Student: The target is a bacterial histidine phosphatase family protein: MLTYKIHILRHGLTQANLEGRYIGRSDPPLCEQGRAQIRELVAECEYPSVQHVYTSPLLRARQTAEMIYPSQEQEAVDKLRELDFGDFEGRTAAQLEHDEAFRAWIAAPPSARTPNGESGTDLLGRAVEALAYIFAQMMEQRMTDVAVVTHGTLIMNLLAAMGLPQRGLLRWNTQPGAGYTLLLTPQMWMRDRKFEVYGQIPFRCM

The starting binder is a nanobody: QVQLVESGGGLVQAEGSLRLSCLVSGDINPFYEMGWYRQAPGKQREFVARINFGGGITYADSVRGRFTISKDNSKKTLYLQMGSLQPEDTAVYYCRLVGSRSYWGQGTQVTVSS

The predicted pose of the binder on its target:
């Protein structure tokens, strides 16, 4: 029985991340601090060896994948995009503190929809479809290890819903350039729609 | 209800090191910011360091290069690694979490002797 590993990673920092702005569908590049942090992680830590790299199509994810896996061609997977924050895109919590829709959204359950954006349920649905596609590719092509470079909110929602051990969203909050190794088997996926969260990446940091 | 509990304070010699911890309990939304503030005797509370939900980190100029903020998602714990401590760093250190509202811990005393 083959065990399949999906090494899921959050992109590096953008300027919007530094400023505490909501970014989802917006397509900013990594900032210089973000690049420096990724270079330091690559220099001081180990990332798992992989046979293929899947990315969100957004520039920040593609740039991160290029820095961590520069010898690998990337396959963009549209459904790996970050949550669309709708009307909140580009703004900070401070700028939105008196906005009625924002106050309602931030107080609501995690699945709540932003105005003109996505709900957590929408995000989870397409993230599961992306994972199913990737896992099917791995089985068909006999790939045991792949990287998936994506976004923080997607990782949190996917792991909270499907990861073992079962944990809440906050426990899966992920640092830029970091992530988790997911262990999948056909039985676990087909019967339960679950995977194990095996360990954190990168590892062996000096 | 969200609670913050600081630990790791104490007495240390100048040039020494301490690591502060802040344990978070309760239910909070995933879009929070956390940080450290401090208050020396007779002074106003001042900003030390913060990490926002996007992963951006900011330090006060007085601690840049000496202090490192980090968090451990598995333990729901915020850290402040303090190095090259000076008597001027003596203060009560407070953990703060900003989500739908602002939460503060009770504080932990750090005393740096010459």
């Amino acid at each position: 029985m083959l065990t399949y590993k999906i090494h899921i990673l959050r992109h590096g920092l953008t300027q919007a991340n530094l400023e505490g702005r909501y970014i989802g569908r917006s397509d900013p590049p990594l900032c210089e601090q973000g690049r420096a942090q990724i270079r330091e992680l690559v220099a001081e830590c180990e990332y798992p060896s992989v046979q293929h790299v899947y990315t969100s199509p957004l520039l920040r994810a593609r740039q991160t994948a290029e820095m961590i896996y520069p010898s690998q061609e990337q396959e963009a997977v549209d459904k790996l995009r970050e949550l669309d924050f709708g009307d909140f895109e580009g703004r900070t919590a401070a700028q939105l503190e008196h906005d009625e829709a924002f106050r309602a959204w931030i107080a609501a359950p995690p699945s709540a929809r932003t105005p003109n954006g996505e709900s957590g349920t929408d995000l989870l649905g397409r993230a599961v479809e992306a994972l199913a596609y990737i896992f099917a590719q791995m089985m068909e092509q006999r790939m045991t290890d792949v990287a998936v470079v994506t976004h923080g909110t997607l990782i949190m929602n996917l792991l909270a819903a499907m990861g073992l051990p079962q944990r809440g969203l906050l426990r899966w909050n992920t640092q830029p350039g970091a992530g988790y190794t997911l262990l999948l088997t056909p039985q676990m996926w087909m019967r339960d729609r679950k995977f194990e969260v095996y360990g954190q990446i990168p590892f062996r940091c000096m | 209800q969200v609670q913050l509990v600081e630990s790791g304070g104490g007495l240390v010699q100048a040039e020494g090191s301490l690591r502060l911890s802040c344990l978070v309990s309760g239910d909070i939304n995933p879009f929070y910011e956390m940080g450290w503030y401090r208050q020396a005797p007779g002074k106003q509370r001042e900003f030390v360091a913060r990490i926002n939900f996007g992963g951006g980190i900011t330090y006060a100029d007085s601690v840049r290069g000496r202090f490192t903020i980090s968090k451990d998602n598995s333990k729901k714990t915020l850290y402040l690694q303090m190095g090259s401590l000076q008597p001027e760093d003596t203060a009560v250190y407070y953990c703060r979490l900003v989500g739908s509202r602002s939460y503060w811990g009770q504080g932990t005393q750090v005393t740096v002797s010459s």

How does it sit?

Tutor: Structures and outcomes here are all computed, not measured, and numbering is sequential along each chain. In the binder's CDR1, F31 nestles among target Y22, F85, W105 and T153, while I28 and Y32 rest on L170. CDR2 meets the target's R10, N17, L18 and Y22, CDR3 touches I106, and the framework reaches R171 and N173.

Student: Binder F53 leans on target Y22, and G54's backbone hydrogen-bonds to R10. Would F53Y with G54H bind better or worse than the start?

Tutor: Worse, by prediction, so the start remains the running best. No reliable pose emerges. The added hydroxyl or the histidine ring may fit poorly.

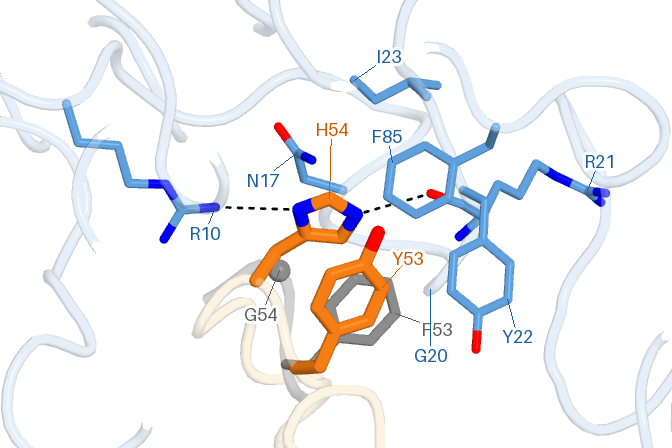
G54H and F53Y near target R10, N17 and Y22, with old side chains gray, new ones orange and target residues blue. These views use one predicted model apiece and draw its polar contacts as dashes; some don't hold up in repeat predictions, and the text doesn't count them.

Student: Consider P30M with F53M, where P30 touches target M156 and F53 touches Y22. Does this raise or lower binding?

Tutor: It lowers predicted binding sharply, and the pose is uncertain. Trading rigid rings for flexible chains may cost the loops their shape.

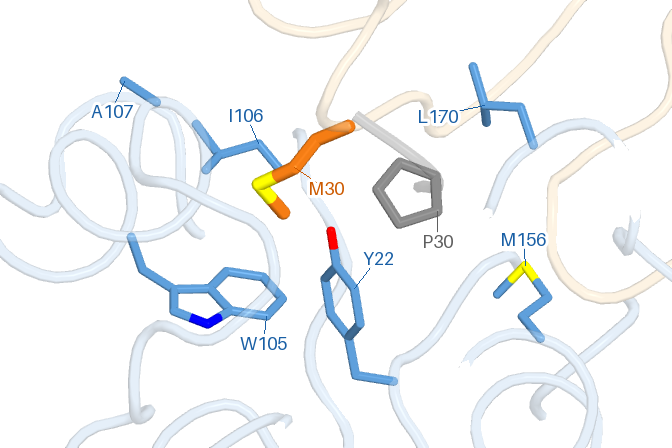
P30M overlaid on the earlier pose, near target I106, M156 and L170.

Student: Y32 lies against target L170, and G56 grazes N17 and L18. Would Y32E with G56A be a stronger or weaker candidate?

Tutor: Weaker, the prediction suggests, with no dependable placement. A carboxylate is a poor partner for leucine, though the alanine could also be responsible.

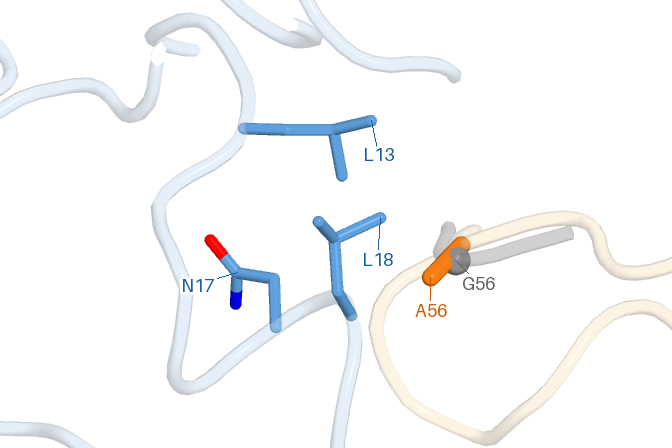
G56A overlaid on the earlier pose, near target L13, N17 and L18.

Student: G56H changes that same glycine, and S100M replaces a serine touching target I106. Together, do they tighten or loosen binding?

Tutor: They loosen it, as modelled. The pose is unresolved, so crowding by either larger side chain is only a guess.

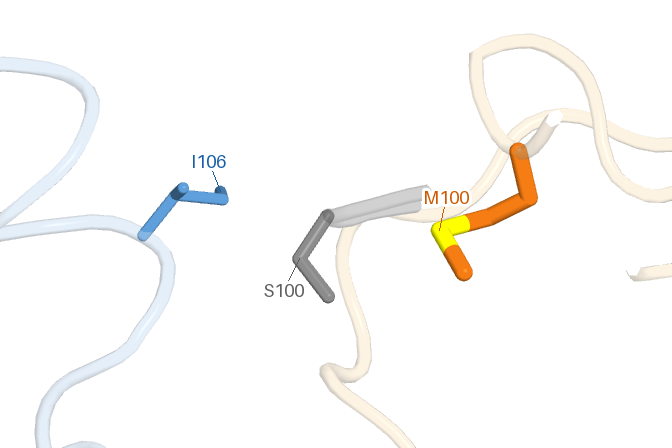
S100M overlaid on the earlier pose, beside target I106.

Student: Would F31N with S100D be worth keeping? They alter the ring among target Y22, F85, W105 and T153, and the serine by I106.

Tutor: No, predicted binding declines steeply, and no convincing pose forms. Both put polar groups against largely hydrophobic surfaces, which probably costs hydration with little packing in return.

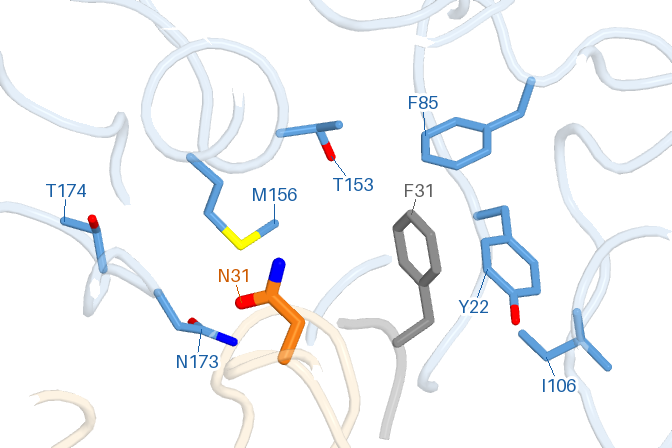
F31N overlaid on the earlier pose, near target Y22, F85 and T153.

Student: N29 contacts target I106, and N52 hydrogen-bonds to the backbone of N17 and L18. Is N29S with N52S an improvement or a regression?

Tutor: A predicted improvement, and the new running best. S29 only brushes I106, while S52 keeps the N17 bond, drops the L18 bond and meets G20. Binder F31 gains a backbone hydrogen bond to Y22, V98 reaches A93, and N73 shifts its packing from N173 to L170. Smaller side chains may let the loops settle, though neither mutation can be credited alone.

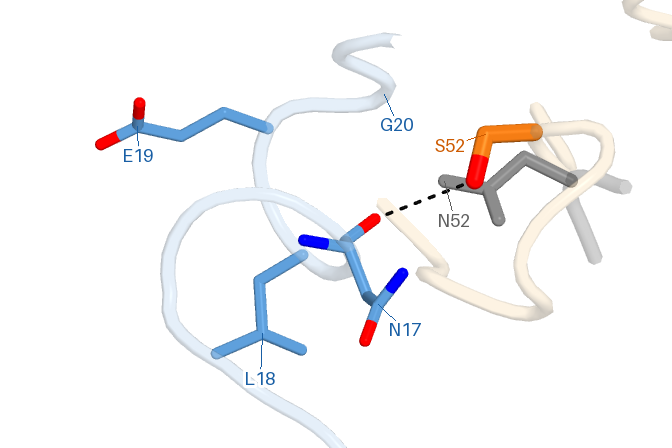
N52S near target N17, L18 and G20.

Student: F53 now rests on target R21 and Y22, and G56 skims L13, N17 and L18. Would F53L with G56T bind better or worse than the running best?

Tutor: Much worse, by prediction, with no trustworthy pose. Leucine may not replace a flat aromatic face, or position 56 may need glycine's flexibility.

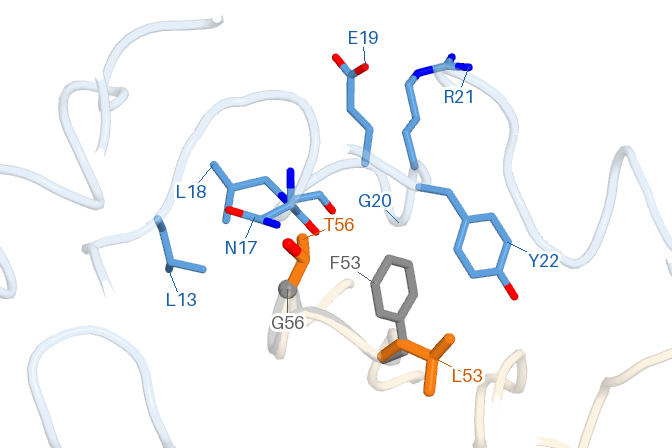
F53L and G56T overlaid on the earlier pose, near target L18, R21 and Y22.

Student: Consider P30F, M34L and S102D. P30 meets target M156, M34 has no consistent partner, and S102 hydrogen-bonds to E97. Do they raise or lower binding?

Tutor: They lower it greatly in the prediction, which cannot place the binder with confidence. Aspartate could repel E97, and phenylalanine could overfill proline's space.

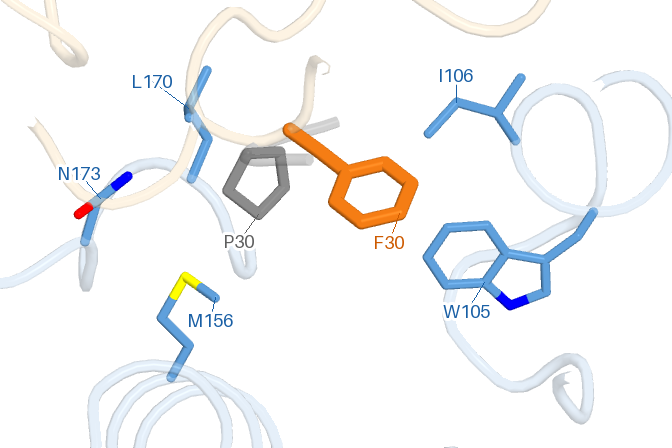
P30F overlaid on the earlier pose, near target W105, M156 and L170.

Student: Would F31L with F53I make a stronger or weaker candidate? Both rings touch target Y22, with F31 also against F85, W105, I106 and T153, and F53 against R21.

Tutor: Far weaker, as computed, and its position is unclear. Both replacements remain hydrophobic, so ring shape or aromatic packing probably matters at one or both sites.

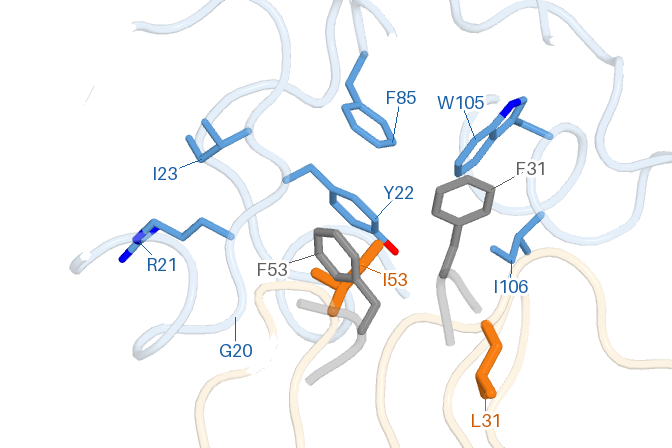
F31L and F53I overlaid on the earlier pose, near target Y22, F85 and W105.

Student: G54's backbone binds target R10, and G55 hardly reaches L13. With G54D and G55W, is binding tightened or loosened?

Tutor: Tightened greatly, by prediction, so this becomes the running best. D54 keeps the R10 backbone bond, and also hydrogen-bonds to and presses against N17. W55 hydrogen-bonds to N173 and spreads across the target loop from N173 to P176. Its broad ring probably covers unused surface while aspartate adds a polar anchor, but their shares are unknown.

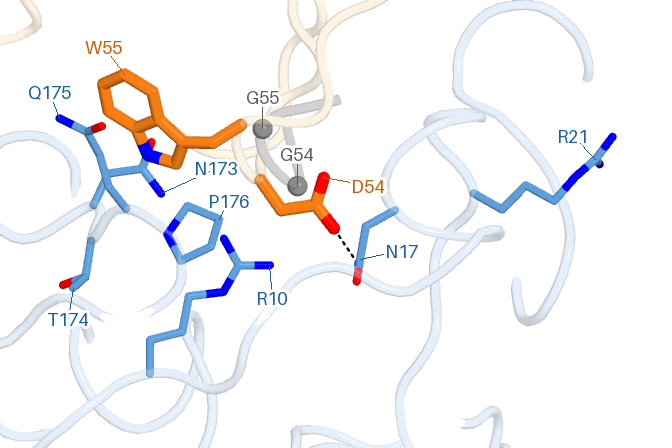
G54D and G55W near target R10, N17 and N173 to P176.

Student: F31 still occupies its aromatic pocket, and R96 forms a salt bridge with target E97. Would F31M with R96S be worth keeping?

Tutor: No, modelled binding falls a long way. M31 touches Y22, W105 and I106, but loses F85, T153 and the backbone bond to Y22. S96 finds no steady partner, and binder V98 leaves A93, although Y32 picks up L170. A less well filled pocket and the missing salt bridge could both contribute.

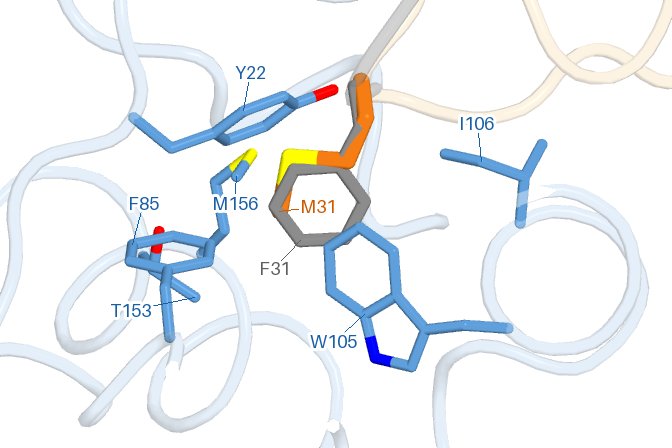
F31M near target Y22, F85, W105 and I106.

Student: Are F31S, F53V and R96K together an improvement or a regression? They change that pocket ring, the salt-bridging arginine, and F53, which touches target Y22 and bonds to N173 through its backbone.

Tutor: A large predicted regression, without a credible pose. Lysine keeps the charge, so losing both rings seems the likelier cause.

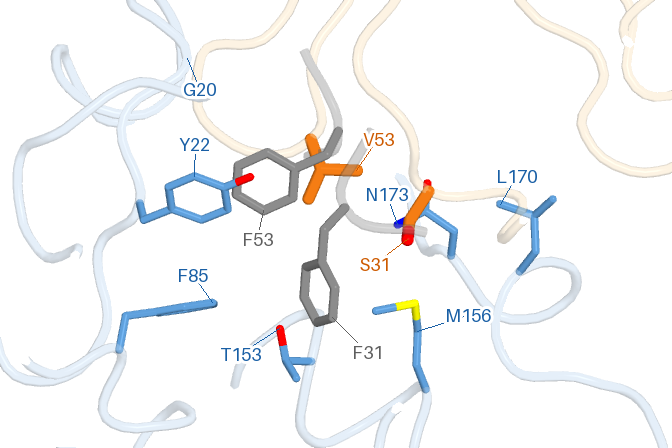
F31S and F53V overlaid on the earlier pose, near target Y22, F85 and N173.

Student: Y32 now touches target I106, while the backbones of S100 and S102 hydrogen-bond to R103 and E97, respectively. Would Y32K, S100N and S102D bind better or worse?

Tutor: Far worse is the prediction, and the arrangement is uncertain. Charge beside I106, or an acid facing E97, may be unfavorable.

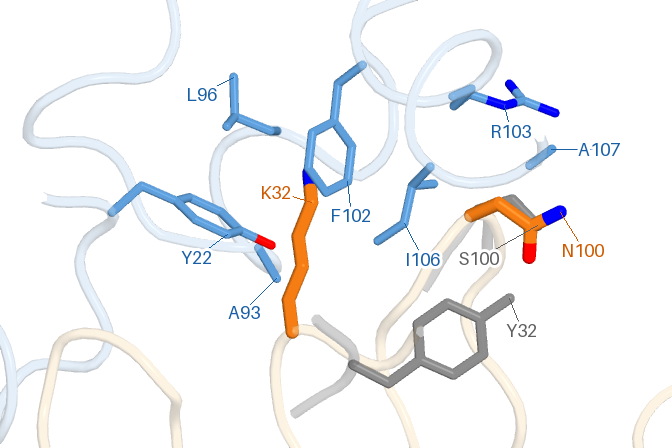
S100N and Y32K overlaid on the earlier pose, near target F102, R103 and I106.

Student: Consider P30L, F31L and R50K. P30 contacts target M156 and L170, F31 fills its pocket, and R50 has no lasting contact. Does binding rise or fall?

Tutor: It is predicted to fall sharply. L30 moves to I106, and L31 trades the pocket and the Y22 bond for M156. K50 just grazes E19, and L170 gains binder Y32 but loses N73. CDR1 appears to slip out of register.

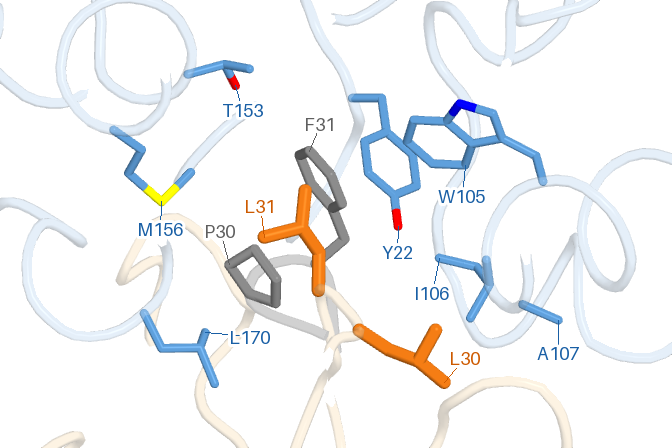
F31L and P30L near target Y22, W105, I106 and M156.

Student: T58 hydrogen-bonds to target L18's backbone, G99 skims F102 and I106, and R101 brushes E97. Would T58K, G99L and R101S give a stronger or weaker candidate?

Tutor: Stronger, by prediction, and the mutations carry forward. L99 packs against F102 and I106, K58 has no steady contact, and S101 still only brushes E97. Binder Y32 gains L170, and R50 hydrogen-bonds to E19's backbone. Leucine covering a hydrophobic patch is a plausible reason, though no mutant isolates it.

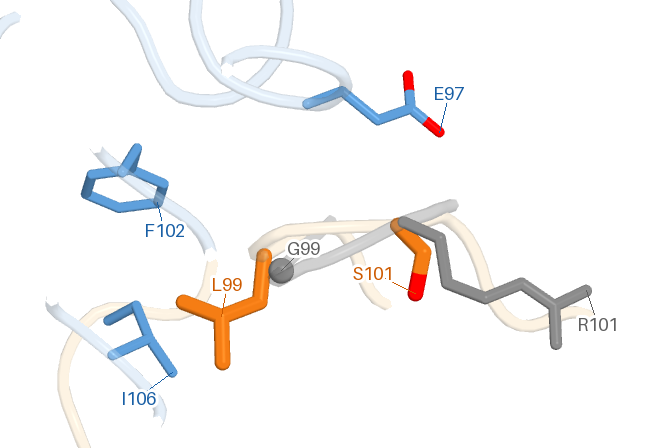
G99L and R101S near target E97, F102 and I106.

Student: Which design is best overall?

Tutor: That mutant, which carries N29S, N52S, G54D, G55W, T58K, G99L and R101S. It has a confidently modelled interface and is predicted to bind far better than the start: QVQLVESGGGLVQAEGSLRLSCLVSGDISPFYEMGWYRQAPGKQREFVARISFDWGIKYADSVRGRFTISKDNSKKTLYLQMGSLQPEDTAVYYCRLVLSSSYWGQGTQVTVSS

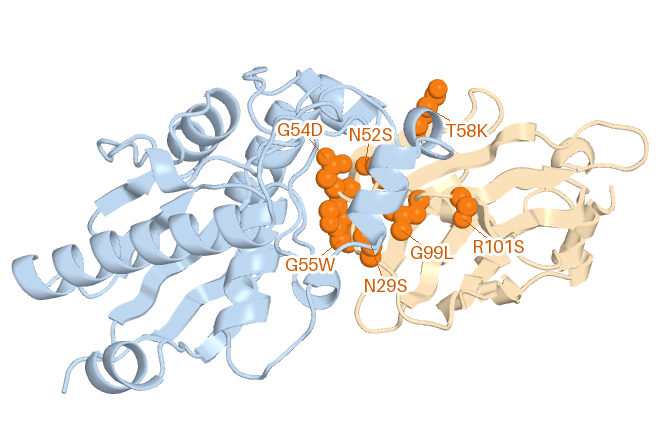
The whole final complex, with the target pale blue, the binder pale orange and side chains that differ from the start as orange spheres.

Student: What does this target want from a binder?

Tutor: The predictions favor aromatic rings at binder positions 31 and 53, both against target Y22, with F31 also reaching F85, W105 and T153. Beside them, P30 fits against M156, L169 and L170, and I28 and Y32 add cover on L170. They also favor broad tryptophan at 55 along the target's N173 to P176 loop, and hydrophobic leucine at 99 against F102 and I106.

On the polar side, they favor small serines at 29 and 52, aspartate at 54 bonding to target N17, and R96 and S102 partnering target E97.

They disfavor replacing F31, F53 or P30, enlarging G56, altering S100, putting charge at 32, or placing an acid at 102 beside E97. Every mutant combines mutations, so each single-position preference remains an inference.